# Designing a minibinder for a Burkholderiales transcriptional regulator

A tryptophan on a helix near the N-terminus marks this site on a transcriptional regulator from Burkholderiales. A neighbouring loop and a helical stretch near the C-terminus supply much of the remaining surface. All structures and binding effects here are computed, not measured, and may be mistaken.

Target sequence: MAKPHDLHLFDWNKMIDSFHKESDRGAAVLVGGFVENYLGVYLQSLVVDLKVAEDLFQAVGPLSSFNQRIAVARAFGFISKGDYDDLNLIRRIRNHFAHHPLEASFSASPVAQLATRLSEQKTASESHLNSLEERNKLAYLYSCAQLCGRLHLRMEKREKAAEETRR

Starting binder, 64 residues: EEFKSKKEAMKAIVKYGKELVEKGDKNMTLREFREKLLERFKGPKVQKLIERNFFKILALLVSQ

This is the structural model for those sequences.
């Protein structure tokens, strides 16, 4: 996957526009899939041997699934406890939508209950004009966005430190 | 540049970001967009806020 900062702003805006216009299921899968892919990019950035690493992320590899990526990232301390908690909530929400395509929504249990625990729920709830569904959908979007931003900052700092060492 | 709160800083950043989107440069990358924000908003506090919240700022550009 290309690094997010190599994407065009126009294409990113189309993705966010699609998130808002999609069904709850479509939105959850779209943005949850982005987070899963970006966690993969983050883990790949920690690799010493790139050729060996390619096989880890391929289908049926030990880092091919969202759950495997989260577990390894936390077990080795590559993400914080807070990131781990948010990632598991995001994964559970996406998985619920995937297994319940007709009845799941951001306003219904168990998704609504999981969404209340997302790190960005408070900021999403500060909008007085949003329905429960929209507030939880925004909490999911904002938590995903902030998580990707934290991973990006860690990668960027690591890249800058590596450049300074090679000088 | 100093702001009274993080909320006021975020509002200013999102407003400027929307102005950049309205100009319609379809070739601008997210990296270039971030650099434009850092050029417009000077000061270690506001630039740290931009860096820590970059993807949320992006999400807010298209919010309904």
């Amino acid at each position: 996957m290309a690094k997010p900062h190599d994407l065009h702003l126009f294409d990113w805006n189309k993705m966010i526009d699609s998130f808002h216009k999609e069904s709850d299921r479509g939105a959850a899968v779209l943005v949850g899939g982005f987070v899963e892919n970006y966690l993969g990019v983050y883990l790949q950035s920690l690799v010493v041997d790139l050729k060996v690493a390619e096989d880890l992320f391929q289908a049926v590899g030990p880092l091919s699934s969202f759950n495997q990526r989260i577990a390894v990232a936390r077990a080795f301390g590559f993400i914080s406890k807070g990131d781990y908690d948010d990632l598991n909530l995001i994964r559970r929400i996406r998985n619920h939508f995937a297994h319940h395509p007709l009845e799941a929504s951001f306003s219904a249990s168990p998704v609504a209950q999981l969404a209340t625990r997302l790190s960005e729920q408070k900021t999403a709830s500060e909008s007085h004009l949003n329905s429960l569904e929209e507030r939880n959908k925004l909490a999911y979007l904002y938590s995903c966005a902030q998580l990707c931003g934290r991973l990006h900052l860690r990668m960027e700092k690591r890249e800058k430190a590596a450049e300074e060492t090679r000088r | 540049e100093e702001f009274k709160s993080k909320k006021e800083a975020m509002k200013a950043i999102v407003k400027y970001g929307k102005e950049l989107v309205e100009k319609g440069d379809k070739n601008m990358t997210l990296r270039e967009f971030r650099e434009k924000l850092l050029e417009r908003f000077k000061g270690p506090k506001v630039q740290k806020l931009i860096e820590r919240n970059f993807f949320k700022i992006l999400a807010l550009l298209v919010s309904q």

The binder approaches that tryptophan, target W12, and its surroundings with helix 2, the loop before it, and helix 3. Edits always name binder residues. Each variant is built from and compared with the reference, the best design so far.

## A59->N

Q: A59, on helix 3, rests against target L141. Can I order A59->N without worrying about losing binding?

A: No, binding is predicted to drop, so alanine stays. N59 touches target Y142 instead, and binder L30 and R31 lose contact with target H5. A polar amide may fit poorly in this largely nonpolar spot.

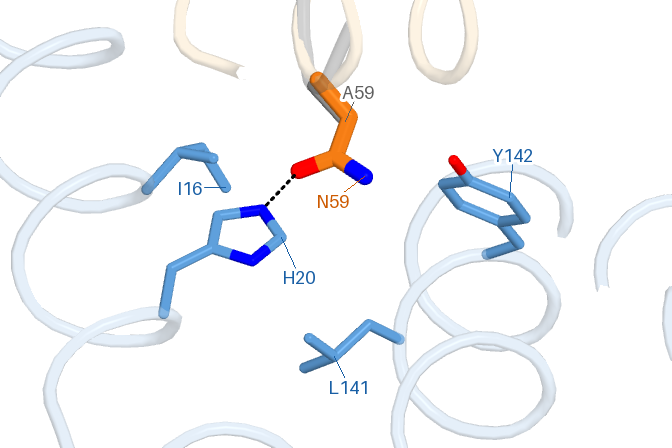
A59->N near target I16, H20, L141 and Y142, with the old side chain gray, the new one orange and target residues blue. These views use one predicted model apiece and draw its polar contacts as dashes; the description keeps to bonds found in a majority of the models.

## L60->V

Q: L60, on helix 3, lies against target Y142. Will L60->V let the binder engage the target more strongly?

A: No, less strongly in the model, and leucine remains. V60 still meets Y142, so the contacts leave the loss unexplained. Valine's lower preference for helices could contribute.

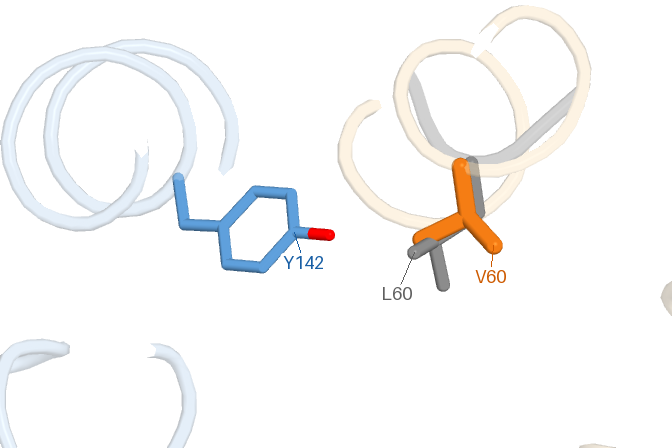
L60->V beside target Y142.

## R31->K + V62->P

Q: R31, on helix 2, forms a salt bridge with target D6 and meets target H5 through packing and a backbone hydrogen bond. V62, on helix 3, touches target N13, I16 and D17. Does R31->K + V62->P bind more tightly or more loosely than the reference?

A: More loosely, by prediction, so neither edit is kept. K31 retains only the H5 packing, and P62 loses D17. The missing polar bonds and proline's tendency to disrupt helices are both plausible causes.

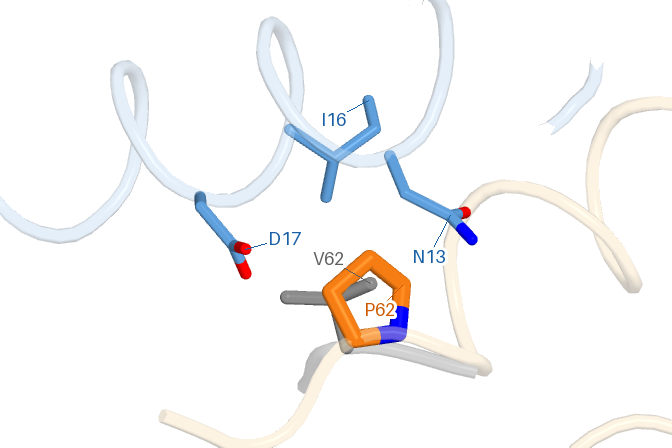
V62->P with target N13, I16 and D17.

## L30->F + F55->T

Q: L30, on helix 2, touches target H5, L7, L9 and W12, with a backbone hydrogen bond to L7. F55, on helix 3, contacts target P4, H5, A145, C148 and G149. Is L30->F + F55->T expected to keep, gain or lose binding?

A: It is expected to lose a great deal, and the reference stands. The variant cannot be placed reliably on the target. Crowding at 30 or an unfilled space at 55 could be responsible.

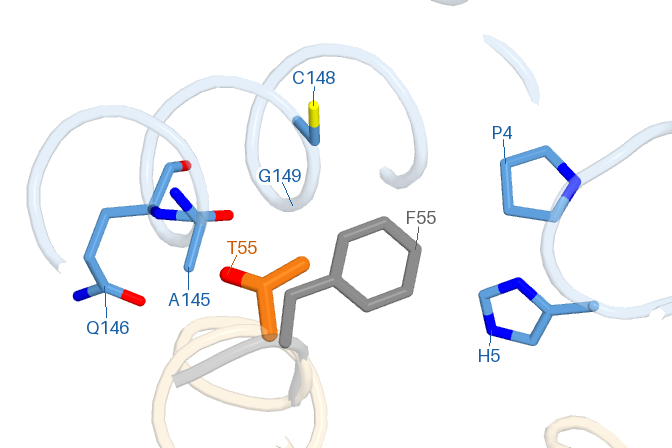
F55->T overlaid on the reference pose, near target P4, H5, A145, C148 and G149.

## R52->F + K56->E

Q: On helix 3, R52 touches target L153, while K56 forms a salt bridge with target E120 and lies along Y142 and Q146. Does R52->F + K56->E sacrifice binding strength?

A: Yes, predicted strength falls sharply, and both edits are dropped. No dependable binding arrangement emerges. E56 may repel target E120, though its effect cannot be separated from that of F52.

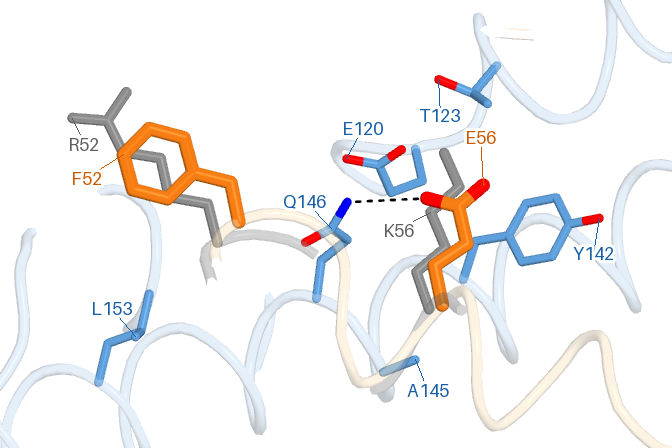
R52->F + K56->E with target E120, Y142, Q146 and L153.

## L58->Y

Q: L58, on helix 3, leans on target W12. Can I order L58->Y without risking binding?

A: Yes, binding is predicted to improve, and this becomes the reference. Y58 contacts target N13, I16 and D17, hydrogen bonding to D17. The binder shifts: its M28 and T29 gain backbone hydrogen bonds to target N13, while M28 loses its bond to target L9. A ring tipped with a hydroxyl plausibly suits this mixed polar and nonpolar surface.

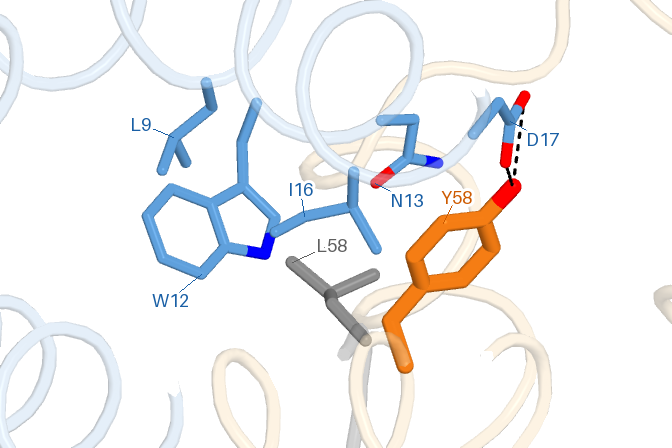
L58->Y with target L9, W12, N13, I16 and D17.

## A59->T + V62->L

Q: On helix 3, A59 now touches target I16 and L141, and V62 touches I16. Will A59->T + V62->L let the binder engage more strongly?

A: Yes, more strongly in the model, and both edits join the reference. T59 keeps alanine's contacts, adds target Y142 and A145, and hydrogen bonds to target W12. L62 reaches target N13 as well as I16. Each slightly larger side chain may fill spare room, but neither can be credited alone.

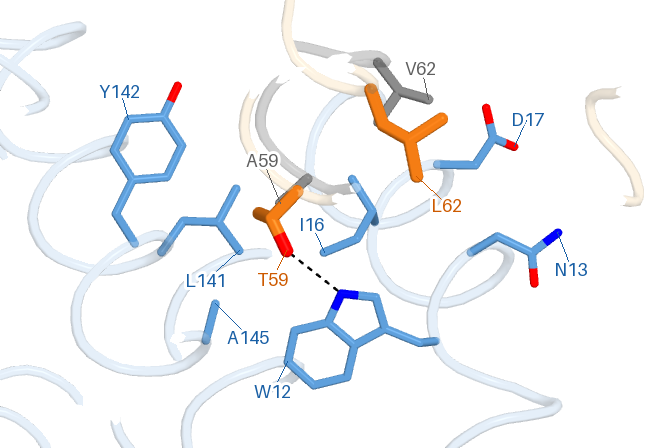
A59->T + V62->L with target W12, N13, I16, L141, Y142 and A145.

## L30->Y + R31->M

Q: On helix 2, L30 now contacts target L9 and W12, with a backbone hydrogen bond to L9, and R31 touches target L9 and F10. Would L30->Y + R31->M bind more tightly or more loosely?

A: Far more loosely, by prediction, so the reference is unchanged. The binder's placement becomes uncertain. As with F30 earlier, an aromatic ring may be too bulky here, but both rings come with a second edit.

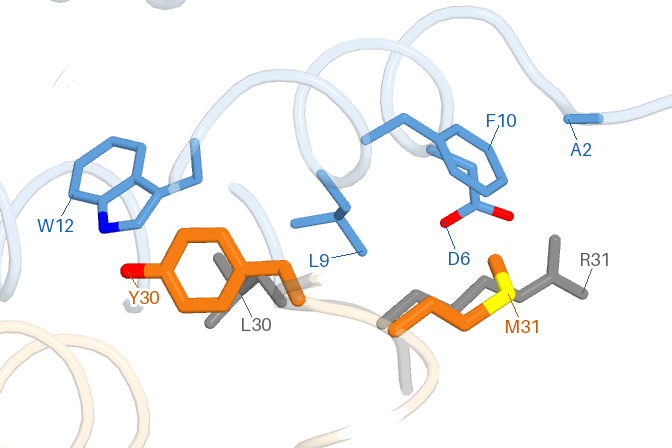
L30->Y + R31->M overlaid on the reference pose, near target D6, L9, F10 and W12.

## F55->Q + L62->F

Q: On helix 3, F55 sits among target L9, W12, A145, C148, G149 and H152, while L62 meets target N13 and I16. Should I expect F55->Q + L62->F to keep, gain or lose binding?

A: Expect a large loss, so neither edit carries forward. The model offers no trustworthy complex. Polar glutamine probably replaces the ring poorly in this mostly nonpolar pocket, and F62 may add crowding.

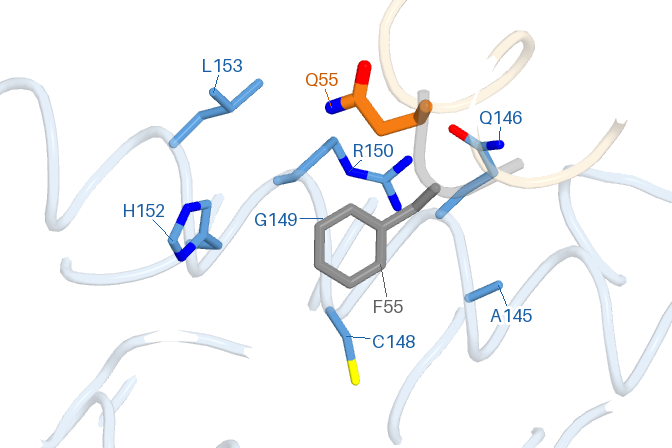
F55->Q with target A145, C148, G149 and H152.

## F54->H

Q: F54, on helix 3, rests against target H152. Does F54->H sacrifice binding strength?

A: Yes, predicted strength falls, and the edit is set aside. H54 only grazes H152, and binder T29 and R31 lose contact with target F10. The smaller, more polar ring seems to cover this surface less well.

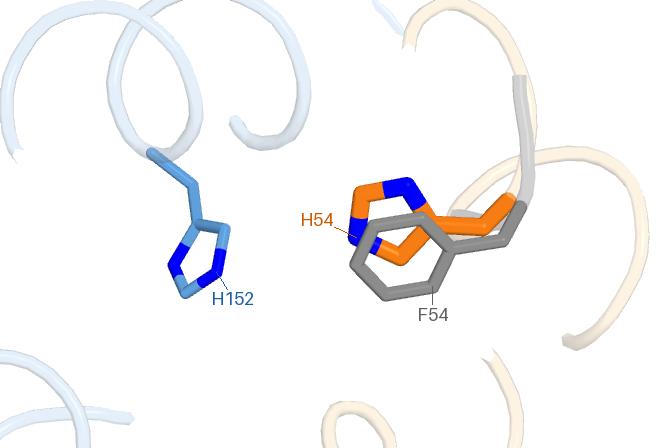
F54->H beside target H152.

## F55->L

Q: F55 lies between target L9 and W12 and the target helix carrying A145, C148, G149 and H152. Can I order F55->L without worrying about binding?

A: No, predicted binding drops steeply, so phenylalanine stays. No reliable placement is found. This single edit suggests that being hydrophobic is not enough at 55, and that the ring's size and flat shape matter.

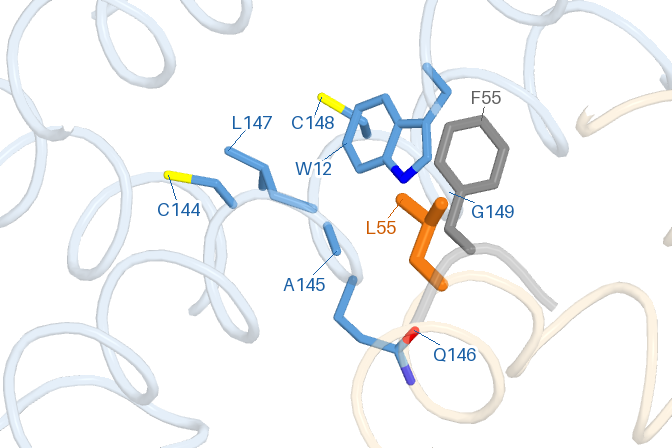
F55->L overlaid on the reference pose, near target W12, A145, C148 and G149.

## T59->K

Q: T59, on helix 3, hydrogen bonds to target W12 amid target I16, L141, Y142 and A145. Will T59->K let the binder engage more strongly?

A: No, far less strongly in the model, and threonine remains. The complex is too uncertain to read contacts from. Lysine would probably push a long, charged side chain into a small, mostly nonpolar space.

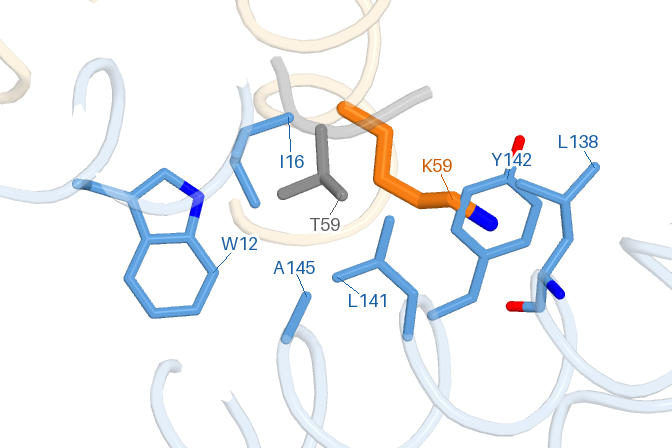
T59->K overlaid on the reference pose, near target W12, I16, L141 and Y142.

## T59->Y

Q: Starting from the same threonine, bonded to target W12, does T59->Y bind more tightly or more loosely than the reference?

A: Much more loosely, by prediction, so it is not adopted. Again no credible arrangement appears. Tyrosine is uncharged and also has a hydroxyl, which points to bulk as the likely problem.

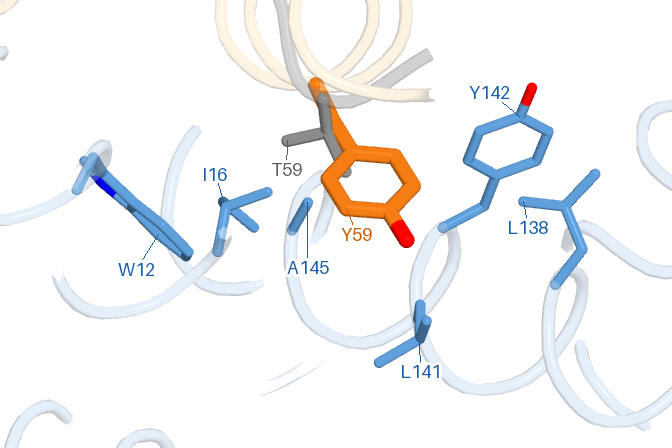
T59->Y with target W12, I16, L138, L141, Y142 and A145.

## Y58->H

Q: In the current reference, Y58 on helix 3 only brushes target W12 and N13. Is Y58->H expected to keep, gain or lose binding?

A: A large loss is expected, and tyrosine stays. H58 rests against N13. Binder R52 gains a backbone hydrogen bond to target Q146, while binder R31 and K56 lose packing against target L9 and E120, respectively. These modest changes do not explain so large a drop.

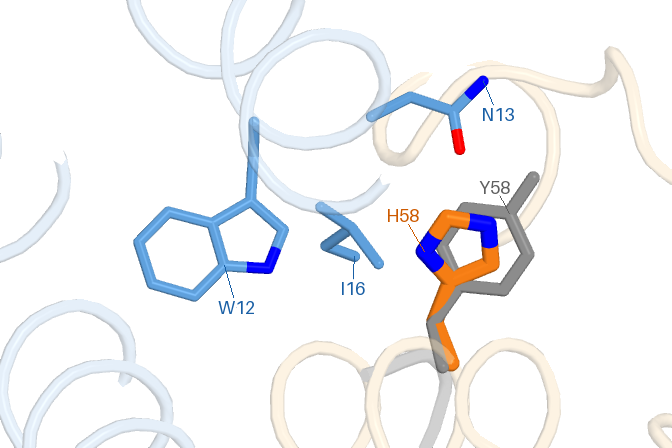
Y58->H with target W12, N13 and I16.

## R34->N

Q: R34, on helix 2, now makes only glancing contact with target E156. Does R34->N sacrifice binding strength?

A: Yes, a great deal of predicted strength, so arginine is retained. N34 just reaches target L153. The binder shifts, with M28 gaining a backbone hydrogen bond to target L9 while T29 and R31 leave target F10. A long, positive side chain near acidic E156 may matter more than its light contact suggests.

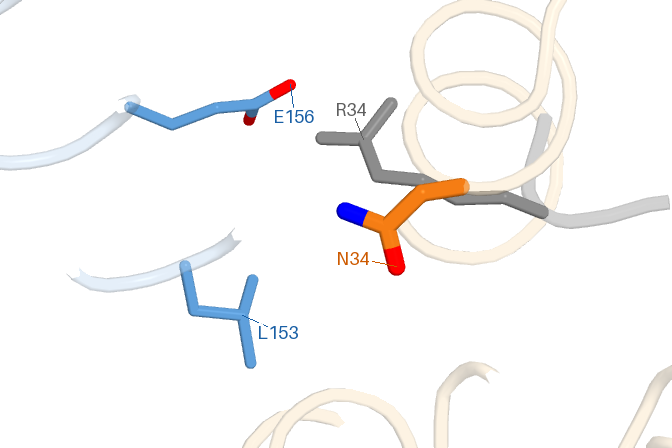
R34->N with target L153 and E156.

## K56->L + L62->N

Q: On helix 3, K56 forms a salt bridge with target E120 and touches target Q146, while L62 contacts target N13 and I16. Can I order K56->L + L62->N without losing binding?

A: No, binding is predicted to drop, and the reference holds. The binder repositions, with L56 against target Y142 and Q146, and N62 hydrogen bonded to N13. Losing the salt bridge, the I16 contact or both may outweigh these gains.

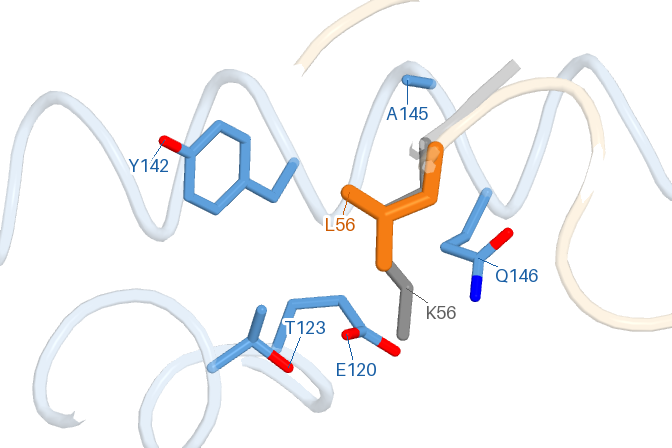
K56->L with target E120, Y142 and Q146.

## F54->Y

Q: F54, on helix 3, still lies against target H152. Will F54->Y let the binder engage the target more strongly?

A: Yes, far more strongly in the model, and this becomes the reference. Y54 packs against target H152 and L153, and hydrogen bonds to H152 and the backbone of target G149 and L153. Binder M28 also regains its backbone bond to target L9. The added hydroxyl likely anchors the ring without sacrificing its packing.

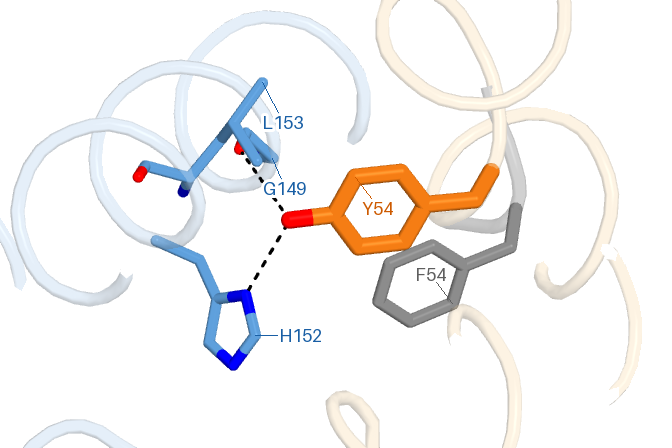
F54->Y with target G149, H152 and L153.

## F54->Y + L58->Y + A59->T + V62->L

The best design overall carries these four edits and is predicted to bind far better than the start, with a confidently modelled interface.

Final sequence: EEFKSKKEAMKAIVKYGKELVEKGDKNMTLREFREKLLERFKGPKVQKLIERNYFKIYTLLLSQ

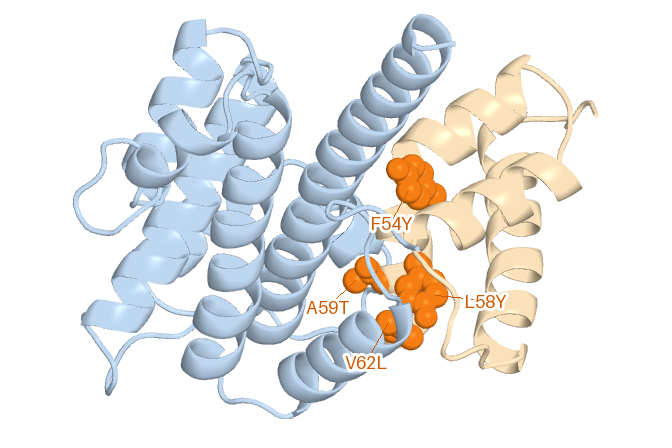
The whole final complex, with the target pale blue, the binder pale orange and side chains that differ from the start as orange spheres.

## What does this target want from a binder?

The predictions favor an interface carried by binder helix 3. They prefer tyrosine at 54 for packing and hydrogen bonds around target H152, phenylalanine at 55 between target W12 and G149, and tyrosine at 58 beside target W12 and N13. Position 59 appears to need a small side chain, with threonine there and leucine at 62 favored as a pair. Leucine suits 60, against target Y142.

Around this core, they favor arginine at 34 near target E156. Binder L30 against target L7 and L9, binder R31 near E156, and binder K56 opposite target E120 also look worth keeping, although their evidence comes only from paired edits.

The predictions argue against giving up the ring at 55, placing histidine at 54 or 58, putting asparagine, lysine or tyrosine at 59, and shortening 34 to asparagine or 60 to valine.